# Nanobody mutations at the surface of a bacterial GNAT acetyltransferase

The target is a bacterial acetyltransferase of the GNAT family, and the binder is a 125-residue nanobody.

Target sequence: MTAPTLHEIPGEQAPMALLLEADPSIVLIARYLQDGHCVVARLDDAVVGVYVIKALNADTWELMNIAVAPEHQGQGIGALLLHHAIDQARQLGAKRLELGTGSFGHQLTFYQRAGFRVVAVEPDYFLQHYPEPLFENGLQHRDRLRLALEL

Starting nanobody: QVQLVESGGGSVQAGGSLRLSCAASGRTSDIELMAWFRQAPGKERENVAVIFWSDGRAYYAESVKGRFTISRDNAKNTVYLQMNSLKPEDTAVYYCAAIKYEYDSGYDSGDLDYWGQGTQVTVSS

Computed backbone of the complex, before any changes:
Amino acid sequence: MTAPTLHEIPGEQAPMALLLEADPSIVLIARYLQDGHCVVARLDDAVVGVYVIKALNADTWELMNIAVAPEHQGQGIGALLLHHAIDQARQLGAKRLELGTGSFGHQLTFYQRAGFRVVAVEPDYFLQHYPEPLFENGLQHRDRLRLALEL
Amino acid sequence: QVQLVESGGGSVQAGGSLRLSCAASGRTSDIELMAWFRQAPGKERENVAVIFWSDGRAYYAESVKGRFTISRDNAKNTVYLQMNSLKPEDTAVYYCAAIKYEYDSGYDSGDLDYWGQGTQVTVSS
Repeated sequence: MTAPTLHEIPGEQAPMALLLEADPSIVLIARYLQDGHCVVARLDDAVVGVYVIKALNADTWELMNIAVAPEHQGQGIGALLLHHAIDQARQLGAKRLELGTGSFGHQLTFYQRAGFRVVAVEPDYFLQHYPEPLFENGLQHRDRLRLALEL
Repeated sequence: QVQLVESGGGSVQAGGSLRLSCAASGRTSDIELMAWFRQAPGKERENVAVIFWSDGRAYYAESVKGRFTISRDNAKNTVYLQMNSLKPEDTAVYYCAAIKYEYDSGYDSGDLDYWGQGTQVTVSS
């Protein structure tokens, strides 16, 4: 058995350590867990991936977090989670699924392969919304891109 | 204005327990959440627990999950942090913090608006 199984769980049971891999703020994570749908991927009862989606309004939902455990990356689990999140948003009535991501890194290709397109730039988002500077590969994250998928 | 006053810090042996309190005063009617942070010497300040004022739902850092419990008493405008099975790694200055609800903003922020003075917790081996 190499395919993980996906399960919606209560927000209080969310794998905080894994969510922090994608979003390093417990306060921000707690806020969207309050009214979001949290889904985990499990292999042999171990949680290996997670996503959270929530409604922004009647028609538009947002993918707030998606993460795969470091030791399980590169095995297609991220794509499984993303496709499940798209299907879940559709089933919950969304007409549009949005997300924000950093302006560099592999994430842009990942989302665009699933049909997401860049629709806006949010200058200095990471400076304004996180108490500490965020770095990836020695480069400071500053701008956030908004991506969207019509459902 | 909201004022936050911590109490309950001190020294304990590893394996022991402490209970921190944070009393909120002033204009507290629209507090959205309260949180405990800690800062160990030479380390960045980290969030250890968050509690939502309206429904009492709580969220924890993995390093304290199962050992620490955040709780609230709305009648006393007070938040508690029950710290059990303490380890030397828990040694830090602990801060209470709060954010007020920003109605209709949809705004996500990791920044807390109000902070207490901090209380020292020391766990000896």

The site comprises target residues G11 to A17, S25 to Q34 and L127 to E132, and is largely helical, with some loops. Numbering is sequential along each chain, not by an antibody scheme. All structures and outcomes here are computed, so the effects are plausible predictions that no experiment has checked. Each mutant is compared with the baseline, the best design so far.

## Y107R and G110N

This CDR3 mutant ranks lower than the starting design. Y107 packs on target H129, whereas arginine finds no stable partner. N110 rests against target P131 but lacks glycine's backbone hydrogen bond to H129. Either mutation could be responsible, and neither is kept.

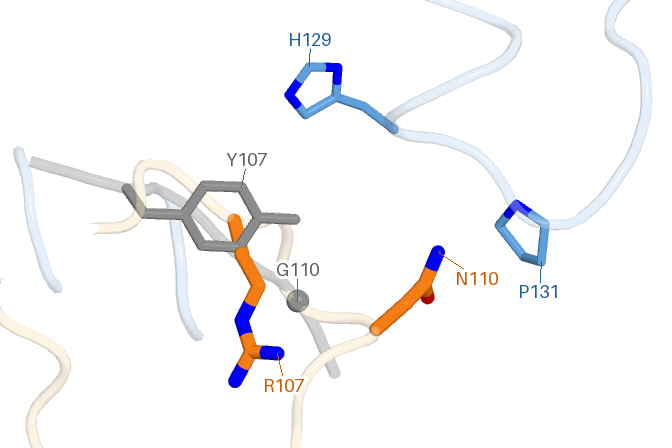
G110N and Y107R near target H129 and P131, with the old binder laid onto the new pose, old side chains gray, new ones orange and target residues blue. Only one of the repeated predictions is pictured each time, with dashes for its possible hydrogen bonds; a bond that most other predictions lack is treated as absent in the text.

## Y59L and I99V

Together, Y59L and I99V are predicted to weaken binding. In CDR2, leucine preserves tyrosine's packing on target M16, A30 and L33 but has no hydroxyl to bond with Q34. Binder R57 also loses a hydrogen bond to Q34, while CDR3 position 99 only grazes target R31 with either side chain. Poorer bonding around Q34 is a plausible cause, and the baseline stands.

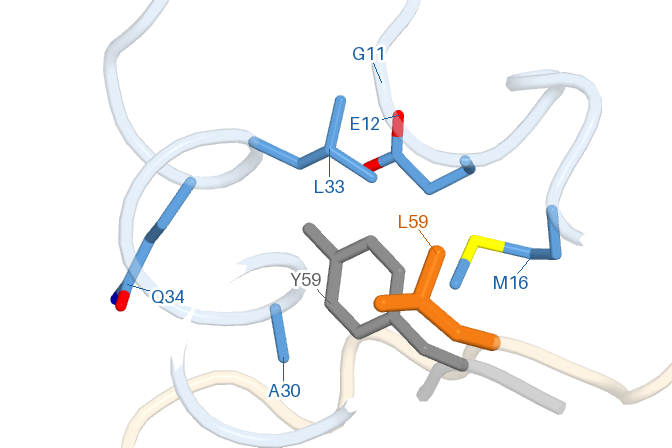
Y59L with target G11, E12, M16, A30, L33 and Q34.

## V50Y and D111V

The mutant carrying V50Y and D111V ranks far lower and is discarded. In the baseline, V50 of CDR2 lightly touches target I26, V27 and A30, and D111 of CDR3 brushes Q128, Y130 and P131. Tyrosine may be too bulky here, but the model cannot place the mutant reliably, leaving the cause open.

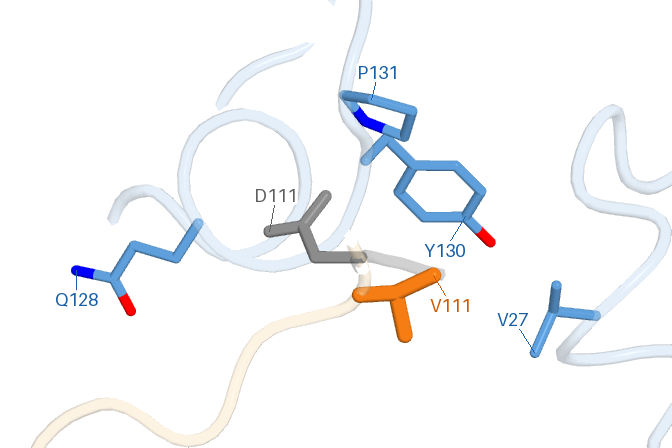
D111V with target V27, Q128, Y130 and P131.

## D55G and G110R

Combining D55G with G110R is predicted to weaken binding greatly. No dependable complex emerges, and both are dropped. Glycine removes the CDR2 side chain that hydrogen-bonds to target Q34, while arginine may crowd the spot where the binder's backbone meets target H129.

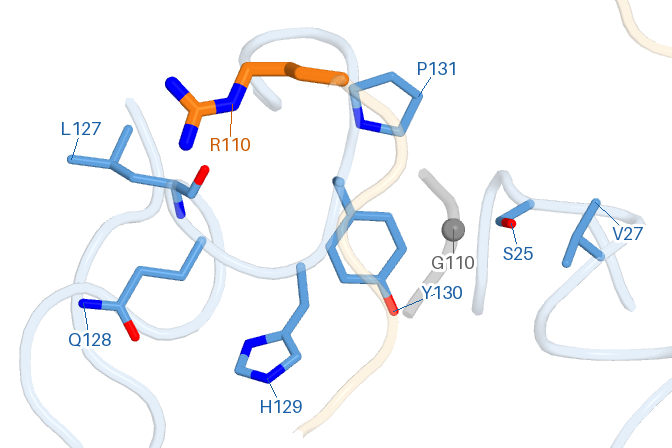
G110R, laid onto the earlier design's pose, with target S25, V27 and L127 to P131.

## Y107K

Y107K leaves the ranking essentially unchanged and is not adopted. Lysine gives up the packing on target H129, and binder G110 loses its backbone bond there. Meanwhile, binder Y59 gains contact with target G11 and E12, and binder L112 with V27. The aromatic ring at 107 appears dispensable.

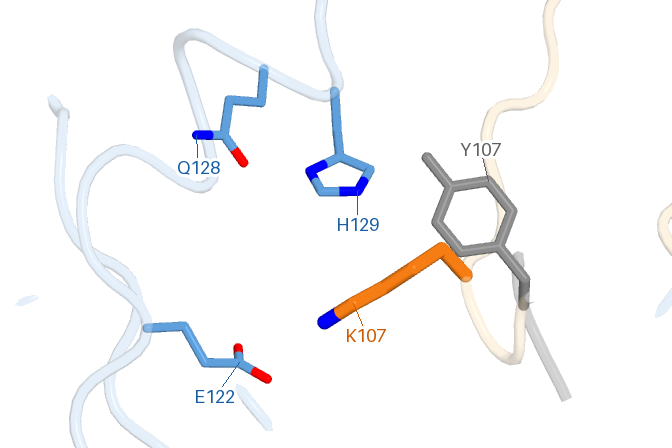
Y107K with target E122, Q128 and H129.

## F52E and R57L

This CDR2 pair ranks much lower, so the baseline stays. F52 packs on target A30, R31 and Q34, while R57 forms a salt bridge with E12 and hydrogen-bonds to Q34. Replacing a ring with a charge, and a charge with a hydrocarbon, probably undermines these interactions, though the mutant's placement is too uncertain to tell.

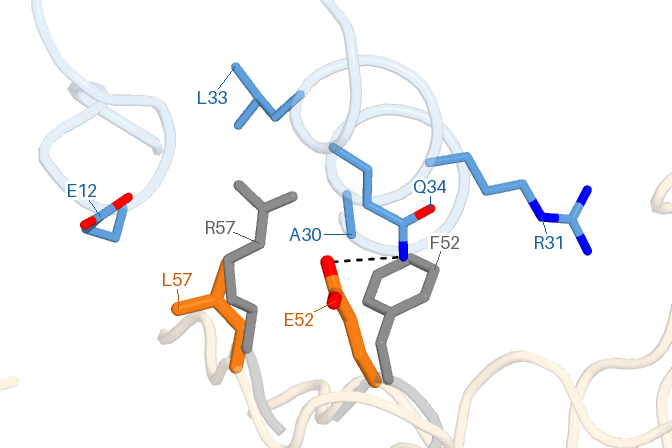
R57L and F52E with target E12, A30, R31, L33 and Q34.

## L112M

L112M is predicted to strengthen binding and becomes the baseline. Leucine at this CDR3 position hardly reaches target V27, whereas the longer, flexible methionine packs against it. Binder I99 also settles onto target R31. Better nonpolar packing apparently outweighs the loss of the backbone bond between binder G110 and target H129.

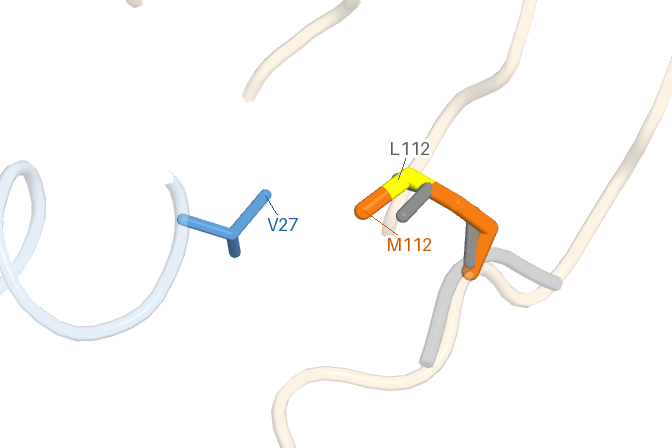
L112M with target V27.

## L33F and R57S

With binder mutations L33F and R57S, the design ranks far lower and is set aside. The CDR1 leucine lies at the edge of target V27 and R31, where a ring may not fit. Serine cannot reproduce arginine's salt bridge to target E12. Without a credible modelled complex, both explanations remain conjecture.

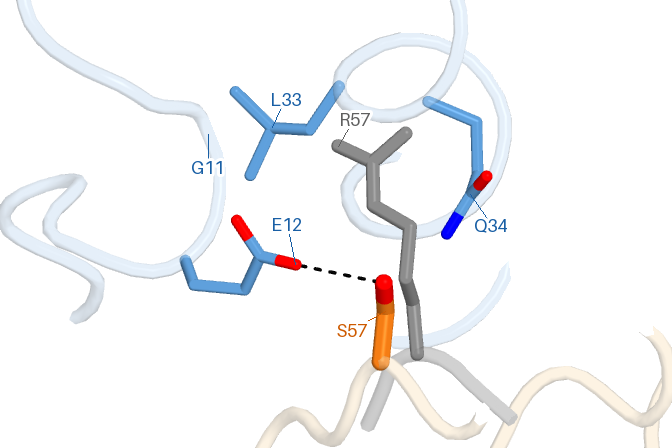
R57S with target G11, E12, L33 and Q34.

## I99Y and D108Y

These CDR3 mutations are predicted to weaken binding sharply, and neither is retained here. Y99 extends the isoleucine's packing on target R31 to V27 and hydrogen-bonds to R31. Y108 keeps a backbone bond to target H129 but exchanges aspartate's salt bridge with R31 for packing. In CDR2, D55 loses its bond to target Q34 and R57 its packing on E12, suggesting that the added bulk shifts the binder.

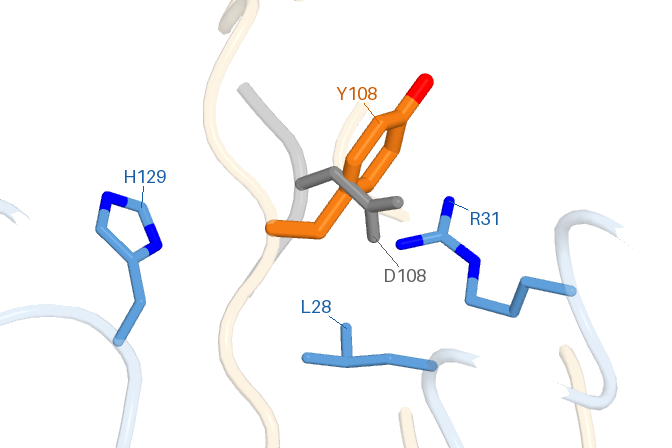
D108Y with target L28, R31 and H129.

## I99L and Y107K

The mutant with I99L and Y107K ranks higher, and both are carried forward. Leucine packs on target R31 as isoleucine does, while lysine only skims R31 and H129, where tyrosine packs on H129. Binder L33 gains packing on target V27, and binder Y59 on G11. Since Y107K alone is neutral on an earlier baseline, leucine's shape may help, although it is never tested separately.

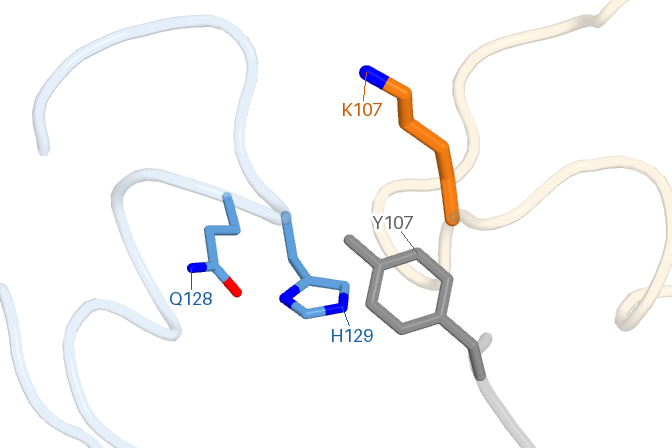
Y107K with target Q128 and H129, the old binder laid onto the new pose.

## F52Y and Y59S

Pairing F52Y with Y59S ranks far below the baseline, which stands, and yields no trustworthy pose. Y59 spans target G11, E12, M16, A30, L33 and Q34, a surface that serine is too small to cover. The hydroxyl added at 52 may also fit poorly against target A30, R31 and Q34.

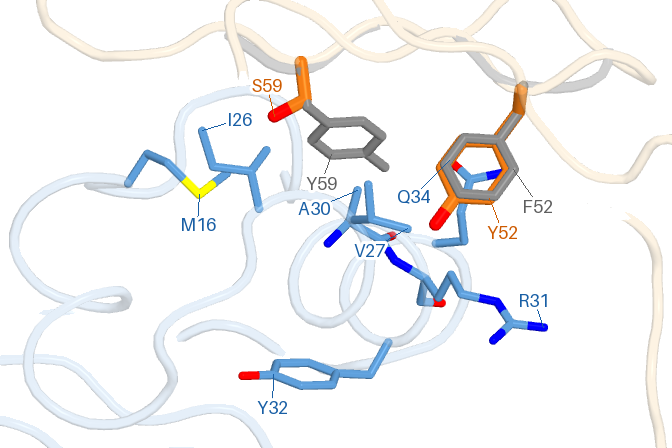
Y59S and F52Y, laid onto the earlier design's pose, with target M16, I26, V27, A30, R31, Y32 and Q34.

## D108Y and S109P

Together, D108Y and S109P are predicted to strengthen binding, giving a new baseline. By now D108 packs on target H129 without its salt bridge to R31, and tyrosine broadens that contact to Q128 through P131. Proline turns serine's glancing contact with target L28 and H129 into packing, and may stiffen CDR3. Given its earlier result beside I99Y, the effect of Y108 seems to depend on its neighbors.

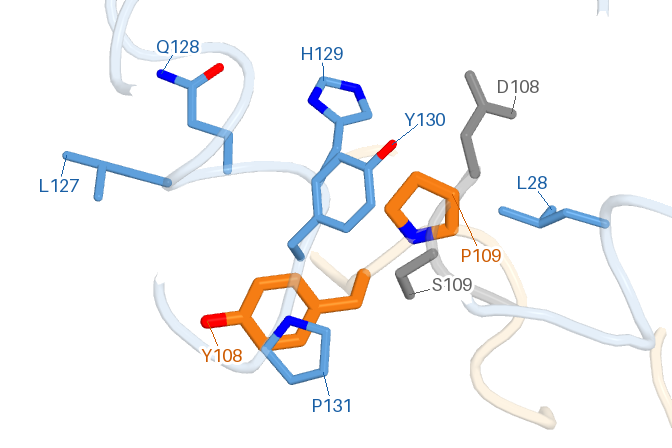
D108Y and S109P with target L28 and L127 to P131, the old binder laid onto the new pose.

## Y101K

Y101K ranks about level with the baseline and is not kept. Both side chains make only marginal contact with target R31, so this CDR3 position probably contributes little.

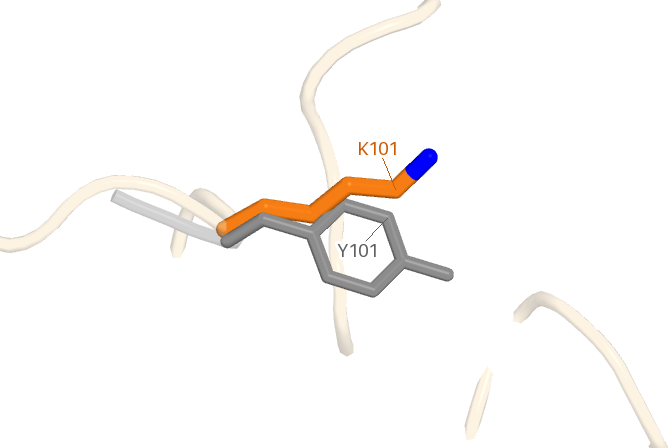
Y101K, with no target residue close enough to be drawn.

## R57S and G106L

This mutant ranks lower, and the baseline holds. Serine still touches target E12 and bonds to Q34, but loses arginine's packing on Q34 and its bond to that residue's backbone. Binder A58 gains a backbone bond to target E12, while binder D55 lets go of Q34. Position 106 makes no lasting contact before or after, so the looser hold on Q34 is the likelier cause.

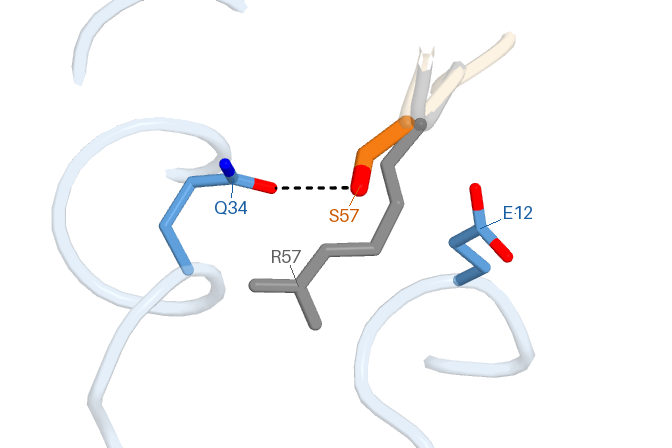
R57S with target E12 and Q34.

## F52E and R57S

F52E with R57S is predicted to weaken binding severely, with no reliable pose, and is discarded. Both original side chains contact target Q34. Because R57S still docks when paired with G106L, losing the ring that covers target A30, R31 and Q34 probably adds to the damage.

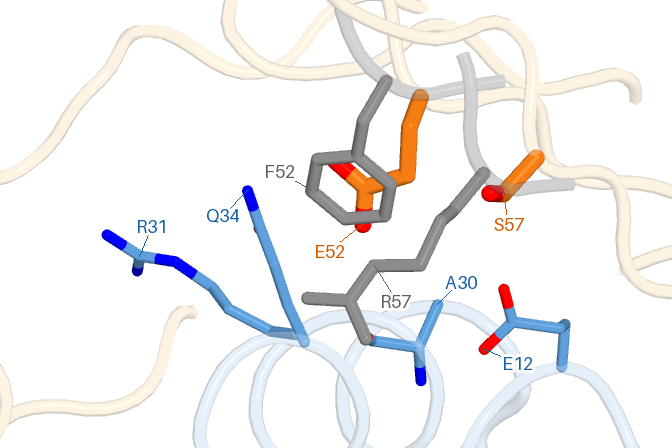
F52E and R57S with target E12, A30, R31 and Q34.

## The final design

The best design carries I99L, Y107K, D108Y, S109P and L112M, all in CDR3. It ranks far higher than the start, and its interface is predicted with confidence.

Final nanobody: QVQLVESGGGSVQAGGSLRLSCAASGRTSDIELMAWFRQAPGKERENVAVIFWSDGRAYYAESVKGRFTISRDNAKNTVYLQMNSLKPEDTAVYYCAALKYEYDSGKYPGDMDYWGQGTQVTVSS

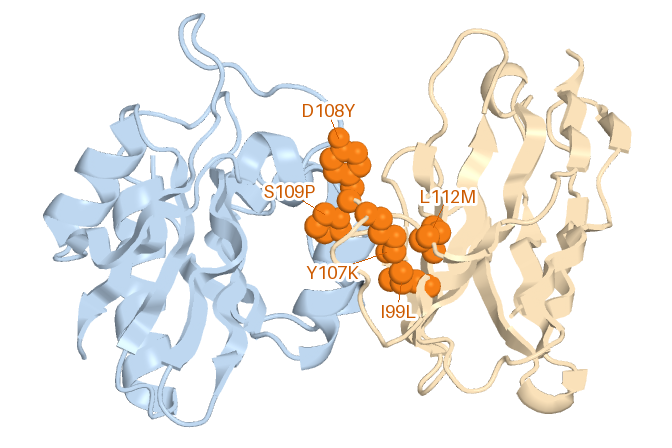
The whole final complex, with the target pale blue, the binder pale orange and side chains that differ from the start as orange spheres.

## What the target wants

The predictions favor an intact CDR2 around target Q34: aromatic F52 and Y59 for packing, with D55, R57 and Y59 supplying hydrogen bonds. Target R31 takes a salt bridge from binder E32 and packing from L99. Nonpolar side chains suit target V27, with methionine preferred to leucine at binder position 112. Binder Y108 and P109 together cover target L28 and Q128 to P131, while binder positions 101 and 107 tolerate lysine.

The predictions disfavor shrinking binder residues 55, 57 or 59, making 52 more polar, and adding bulk at 33, 50, 99 or 110. These cautions all come from paired mutations, so the contribution of each remains uncertain.